Mutations in a minibinder directed at a PemK/MazF family toxin

A tryptophan on a β-strand, with proline and isoleucine side chains and several basic residues nearby, marked the binding site on the target, a type II toxin-antitoxin system PemK/MazF family toxin from Actinomycetota. All structures and binding effects described here were inferred by computation, not observed in experiments.

Target sequence: MNRGDVCWVELPSEKRRPAVVLTRTEAIPVMRKVTVAFLTGTVRDIPTEVRLGPDDGLPKECVASLDNLRAINRALLSEPIAGLSGPRMHEVCKALAIATGCD

Starting binder sequence: SEEKFVDEFLKEAAKILKKVYKKYGDKDERLQKVFKKYKENKSFDEKMTSAFKLINKYFKELEAQ

Predicted complex (target, then binder):
């Protein structure tokens, strides 16, 4: 599991959702929880969204929403279904900075 | 809704599986097994996580043409 992986989040009380892993790769093995941003089909065209799609190895167009962060028990994440490129993760980082007021 | 998004996400994955199977199915027994499972379940679902990796590999090759 690496930063930038897109995984299913397997929550018992909710429908499973795809999410991108944000936690630094080297920290993941030593942490119980990892931070993720959920993918959604609802596009608002705001600076905290990153458009993703087939060019990223996903089956359809969607957005990673950096306003929708959650710390998830690592054991509830599936094997990766895709991995975002370095340039894509740079876009994610910019959106995260805006979402958290760190820009 | 998020349920509708997940359903559409999985439908598109099934569409890609069919395209990839048509072109590469005879060349890779793993694709044959994935497609057989898809037909038995009458759907593509997220429990087929290893299938996503395999499909995505061939889909990138297909789109590069």
């Amino acid at each position: 599991m690496n930063r930038g992986d897109v995984c299913w989040v397997e929550l018992p009380s909710e429908k499973r959702r795809p999410a991108v892993v944000l936690t630094r790769t080297e920290a993941i093995p030593v942490m119980r929880k990892v931070t993720v941003a959920f993918l959604t089909g609802t596009v608002r065209d705001i600076p905290t969204e990153v458009r993703l799609g087939p060019d990223d190895g996903l089956p359809k167009e969607c957005v990673a929403s950096l306003d929708n962060l959650r710390a998830i028990n690592r054991a509830l994440l599936s094997e990766p279904i895709a991995g975002l490129s370095g340039p894509r993760m740079h876009e994610v980082c910019k959106a995260l900075a805006i979402a958290t007021g760190c820009d | 809704s998020e349920e509708k998004f997940v359903d559409e996400f999985l439908k598109e994955a099934a569409k890609i599986l069919k395209k990839v199977y048509k072109k590469y199915g005879d060349k890779d027994e793993r694709l044959q097994k994935v497609f057989k499972k898809y037909k038995e379940n009458k759907s593509f679902d997220e429990k087929m996580t290893s299938a996503f990796k395999l499909i995505n590999k061939y889909f990138k090759e297909l789109e590069a043409q």

The 65-residue binder faced the target with its first and third helices. Each mutant was made from, and compared with, the template, meaning the best design up to that point.

F5H changed a helix 1 phenylalanine that lay against target P18, L39, T40, G41, K60 and C62. The mutant's predicted affinity sank below the template's. No reliable bound arrangement emerged, but the smaller, more polar imidazole was probably a poor substitute in this largely nonpolar patch.

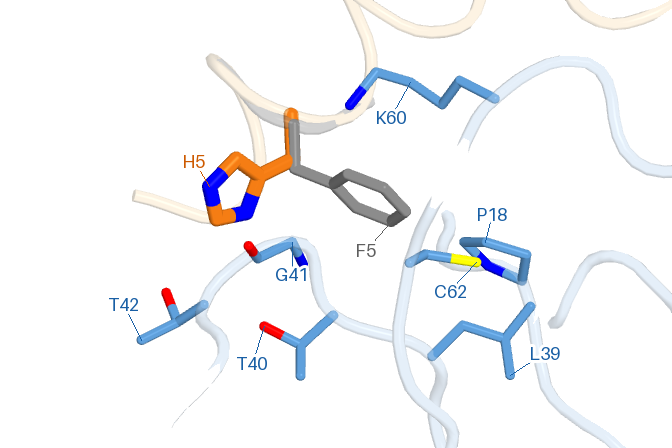
F5H laid onto the template's pose near target P18, L39, T40, G41 and C62, with the old side chain gray, the new one orange and target residues blue. The close-ups each come from a single predicted structure, whose polar contacts are dashed; the text goes by what most predictions agree on, which may be fewer bonds.

E12Y replaced a helix 1 glutamate resting on target P59 and K60. It was predicted to be a poorer binder than the template. Its position on the target was uncertain, although losing a negative charge near the lysine may have contributed.

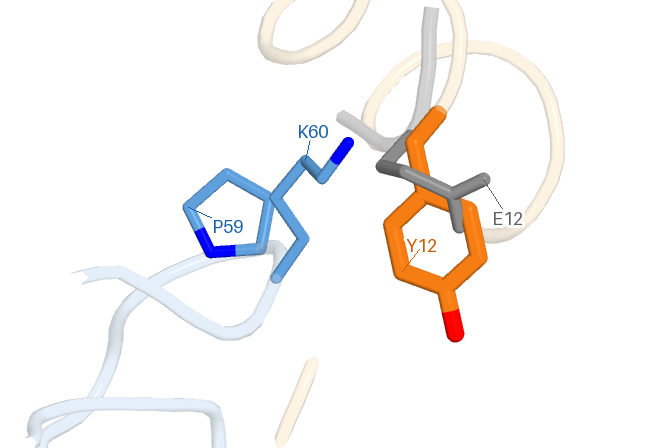
E12Y with target P59 and K60.

One helical turn earlier, E8F removed a glutamate that touched target K60 and formed a salt bridge with it. With this mutation, modelled binding got worse. The complex could not be placed with confidence; a phenyl ring would have had no charge to offer the lysine.

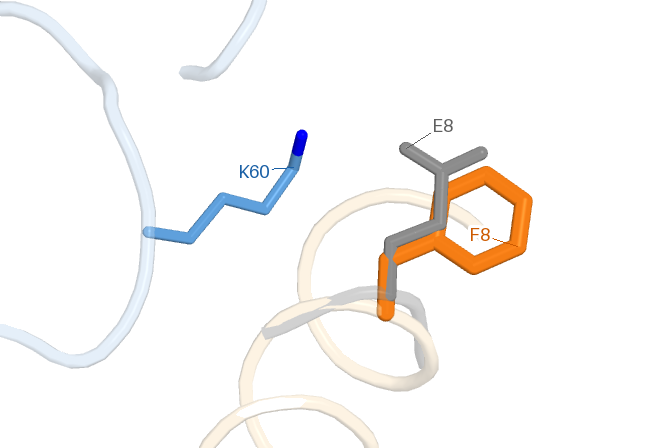
E8F with target K60.

In helix 3, F52W enlarged a ring that contacted target W8 and I81. The computed call was improved binding, and the mutant became the template. The tryptophan kept I81, exchanged W8 for P59 and hydrogen-bonded to the backbone of target G57, while binder N56 drew back from that glycine. The indole probably helped by combining a broad nonpolar face with an NH donor, which phenylalanine lacks.

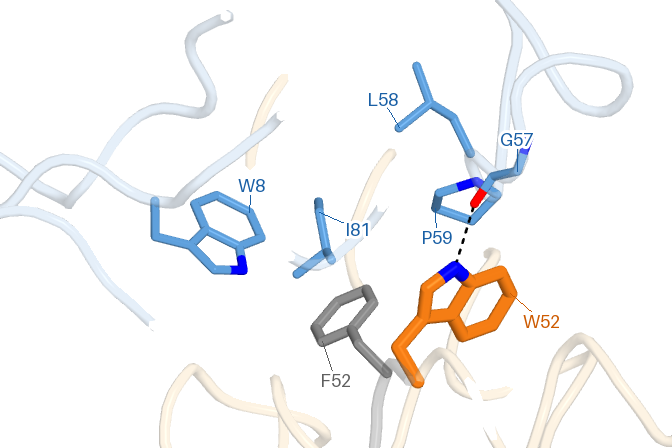
F52W with target W8, G57, P59 and I81.

N56Y altered a helix 3 asparagine that now only grazed target G57. Adding it was expected to make binding about the same, and it was not kept. The tyrosine lay against target P54 and G57 and hydrogen-bonded to the P54 backbone, while contact with target K60 passed from binder F9 to F5. The added contacts, apparently at the rim of the site, brought no clear benefit.

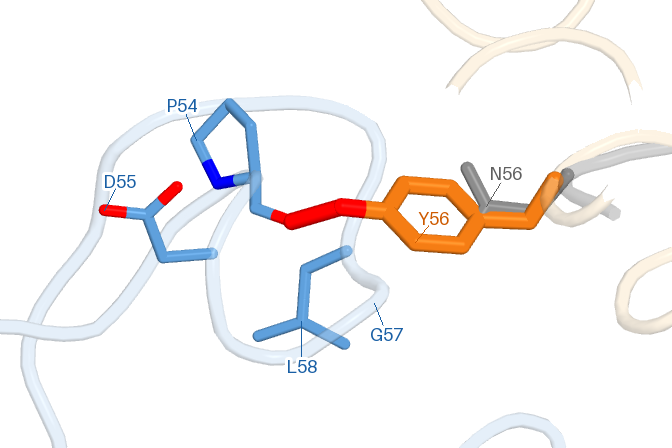
N56Y with target P54 and G57.

F9Y added a hydroxyl to a helix 1 ring set among target W8, P59, K60 and I81. Predicted affinity fell below that of the template. There was no dependable pose to inspect, but the hydroxyl may have been crowded or left without a partner in these mostly nonpolar surroundings.

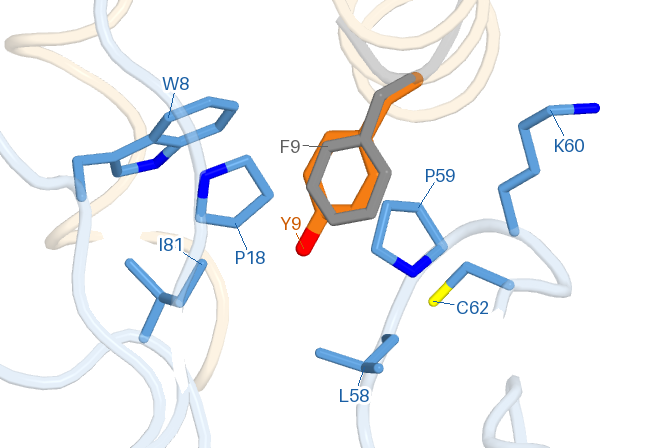
F9Y with target W8, P59, K60 and I81.

K60L changed the binder's own K60, in helix 3, which had no consistent contact with the target. The mutant was modelled as a poorer binder than the template. No trustworthy pose was obtained, and the contacts did not explain the loss.

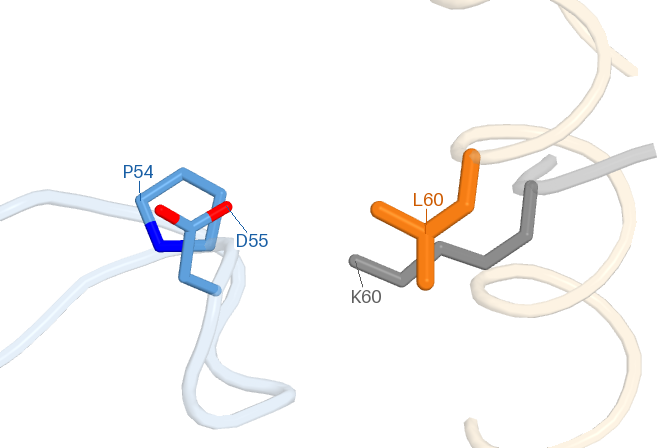
Binder K60L with target P54 and D55.

F5L put a leucine in place of the ring covering target P18, L39, T40, G41 and C62. Here, predicted binding got worse. Leucine retained these contacts except G41. Elsewhere, binder E2 moved its hydrogen bond from target T40 to N68, binder V6 reached target R16, and binder E8 formed a salt bridge with target K60, but binder L10 and E46 lost packing on target W8 and R16, respectively. Hydrophobicity alone seemed insufficient without the broad, flat ring.

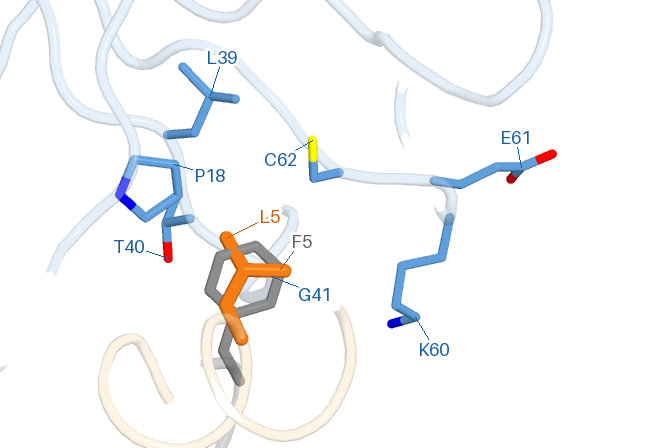
F5L with target P18, L39, T40, G41 and C62.

F5R introduced arginine at the same position, where phenylalanine spanned the patch from target P18 to C62. The computed call was greatly weakened binding. The mutant had no well-defined pose; burying a positive charge on nonpolar surface near target K60 would probably have been costly.

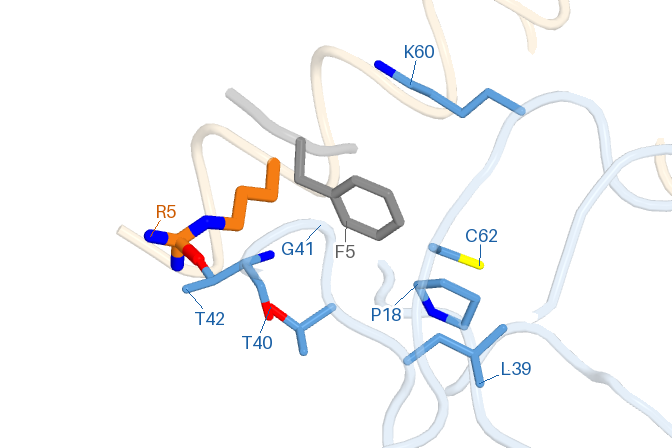
F5R with target P18, L39, T40, G41, K60 and C62.

E12I substituted isoleucine for the glutamate beside target P59 and K60. This was expected to make binding weaker. Isoleucine touched the same residues, although binder E2 lost its packing against target R17. Together with E12Y, this suggested that an acidic side chain suited the lysine's neighbourhood better than a hydrophobic one.

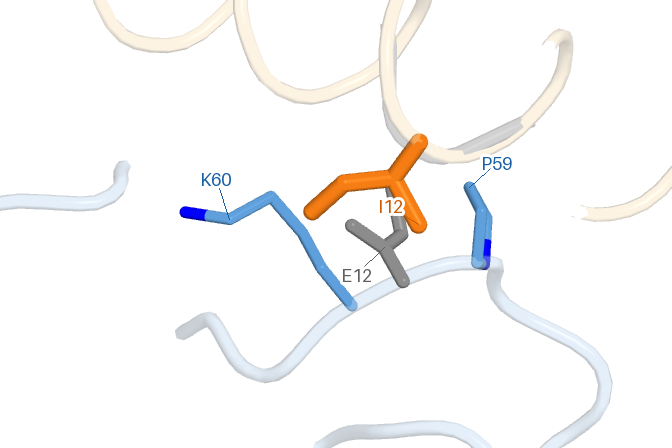
E12I with target P59 and K60.

K53M replaced a helix 3 lysine lying against target P80 and I81. Predicted affinity stayed about level with the template's, and the mutation was not retained. Methionine kept only the I81 contact, so neither the charge nor the contact with P80 appeared essential.

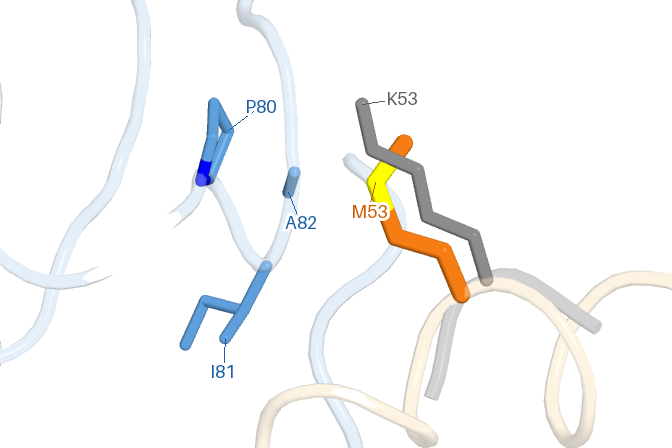
K53M with target P80 and I81.

E8Y placed tyrosine at the glutamate that, in this template, leaned on target K60. It was predicted to be a far poorer binder. Its placement was unreliable, leaving the size of the loss unexplained, but both aromatic replacements pointed to a preference for a flexible, acidic residue here.

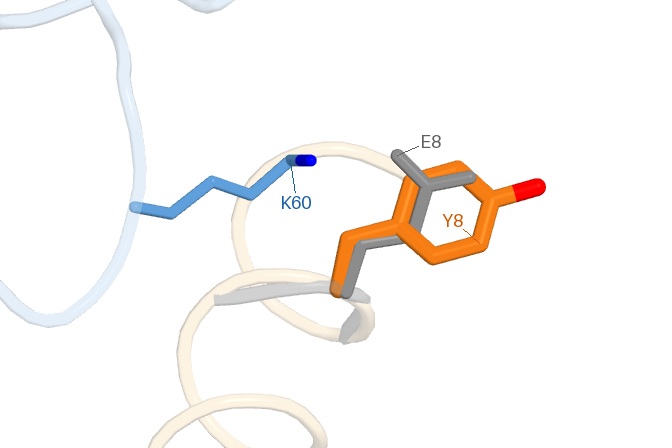
E8Y with target K60.

T49M exchanged a helix 3 threonine that contacted target W8 and I81 and hydrogen-bonded to W8. Modelled binding got much better, and this mutant became the template. Methionine gave up the hydrogen bond but lay against both residues, while binder E46 gained contact with target W8 and binder W52 with target L58. The longer, pliable side chain probably filled this hydrophobic space more completely, outweighing the lost bond.

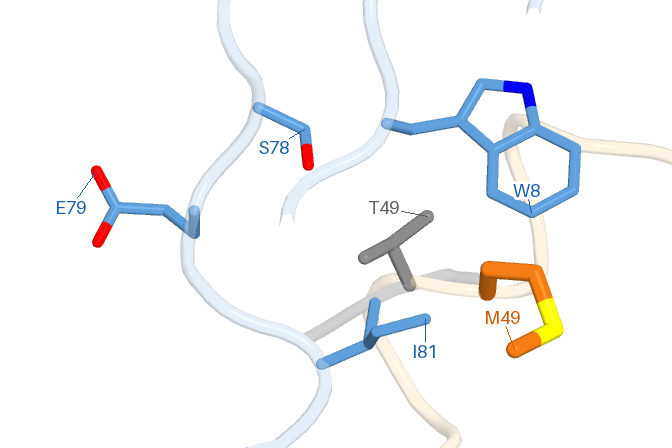
T49M with target W8 and I81.

E46S shortened a helix 3 glutamate that touched target W8 and R16 and formed a salt bridge with the arginine. The computed call was improved binding, and E46S was carried into the template. Serine still touched both residues and hydrogen-bonded to R16, including through the backbone. A small polar residue may have allowed a closer approach that was worth more than the ion pair.

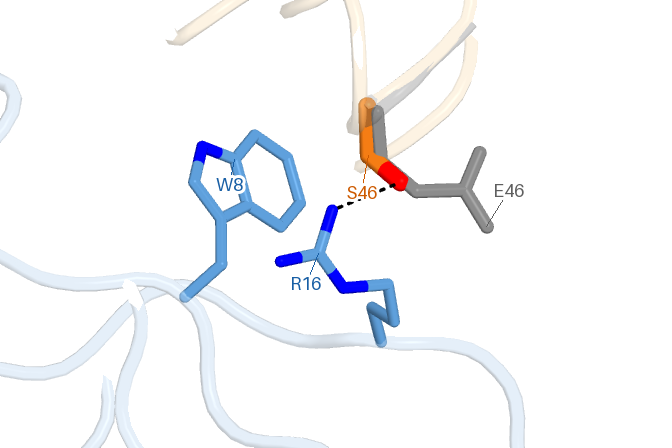
E46S with target W8 and R16.

Near the start of helix 1, E2W replaced a glutamate that formed a salt bridge with target R17. It was expected to make little or no difference to binding and was not adopted. Tryptophan settled against target K15 and R17, and this packing on long basic side chains perhaps offset the lost charge pairing.

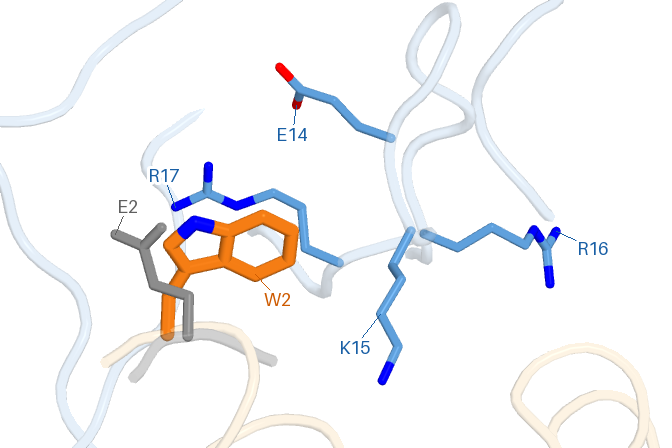
E2W with target K15 and R17.

I16L moved the branch point of a helix 1 side chain that contacted target P59. Predicted affinity dropped below the template's. Leucine made no lasting target contact, binder A13 also lost P59, and binder S46 lost its backbone hydrogen bond to target R16. New packing of binder F9 on target L58 and binder W52 on target G57 apparently did not compensate, suggesting that isoleucine's shape helped to seat the helix on the proline.

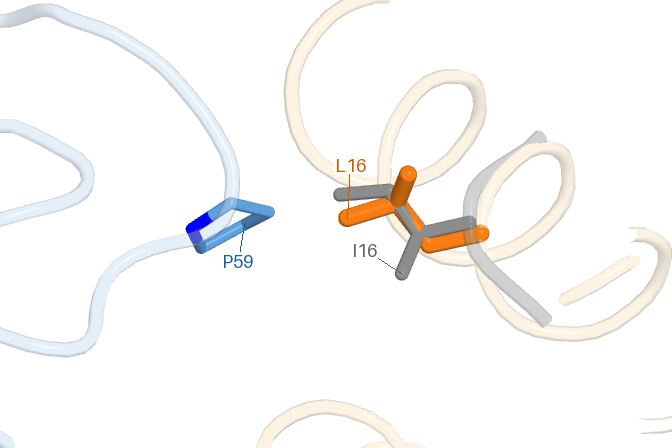
I16L with target P59.

F5V put a small, branched residue in place of the phenylalanine on target P18, L39, T40, G41 and C62. It was modelled as a poorer binder than the template. Valine failed to reach L39 and C62. Binder S1 and E2 gained hydrogen bonds to target T42 and N68, but binder F9 traded target I81 for P18, binder A13 left target P59, and binder D7 lost its salt bridge with target K15. Like leucine, valine was probably too small to cover the patch.

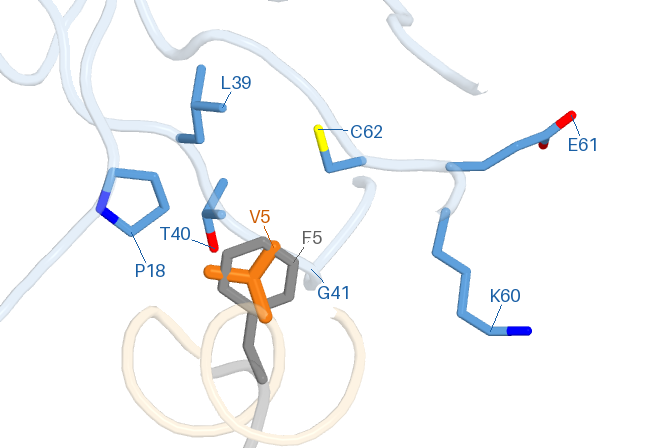
F5V with target P18, L39, T40, G41 and C62.

W52F restored phenylalanine where tryptophan contacted target L58, P59 and I81 and hydrogen-bonded to the target G57 backbone. Predicted binding got much worse. The smaller ring kept L58 and P59 but lost I81 and the hydrogen bond. Binder S46 lost its backbone bond to target R16, binder K47 came against that like-charged arginine, and binder K53 reached target A82. The reversal supported the inference that the indole's size and donor group helped to position helix 3.

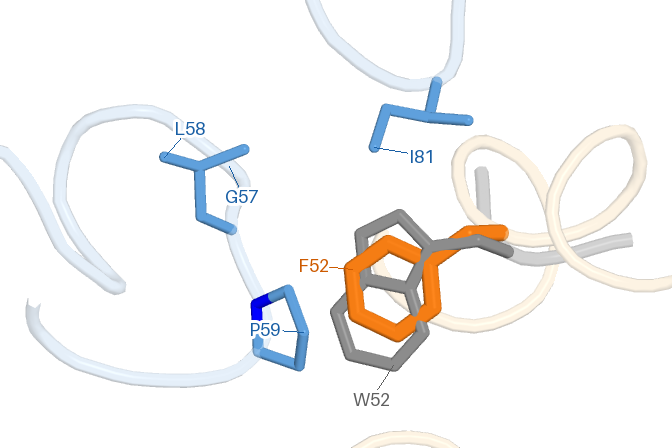
W52F with target G57, L58, P59 and I81.

N56D introduced a negative charge at the asparagine that brushed target G57. The computed call was essentially unchanged binding, and the template stood. Aspartate remained just as marginal, while binder V6 gained contact with target R17 and binder D7 lost its salt bridge with target K15. As with tyrosine, the position appeared tolerant.

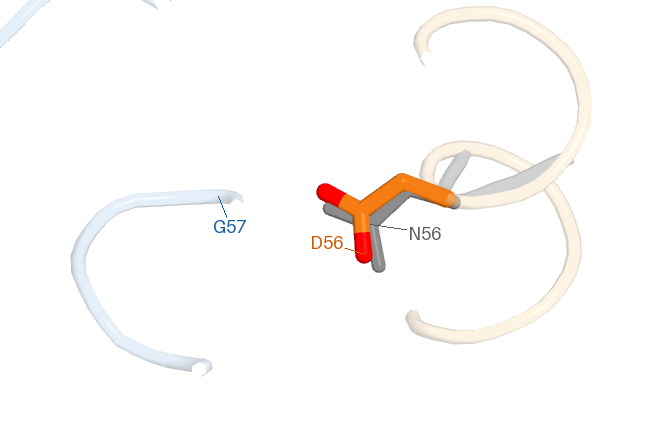
N56D with target G57.

The best design overall was E46S+T49M+F52W, with a confidently modelled interface and predicted binding far better than that of the starting design.

Final binder sequence: SEEKFVDEFLKEAAKILKKVYKKYGDKDERLQKVFKKYKENKSFDSKMMSAWKLINKYFKELEAQ

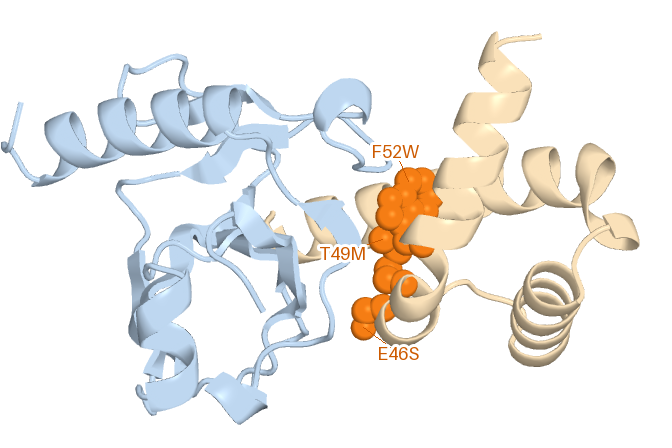
The final complex, with the target pale blue, the binder pale orange and the side chains of E46S+T49M+F52W as orange spheres.

Taken together, the predictions favored a hydrophobic core on target W8, P59 and I81, supplied by phenylalanine at binder position 9, methionine at 49 and tryptophan at 52, the last also bonding to the target G57 backbone. They favored phenylalanine at binder position 5 for the patch around target P18, L39 and C62, and isoleucine at 16 against target P59. Around this core, they preferred glutamates at binder positions 8 and 12 beside target K60, and a small hydrogen-bonding serine at 46 beside target R16. Lysine, which bonded to the target P54 backbone in the final model, was preferred to leucine at binder position 60.

Binder positions 2, 53 and 56 tolerated the replacements tried, without predicted gain. The predictions argued against smaller, polar or charged residues at binder position 5, a hydroxyl on the ring at 9, aromatic residues at 8 or 12, isoleucine at 12, leucine at 16 and a smaller ring at 52.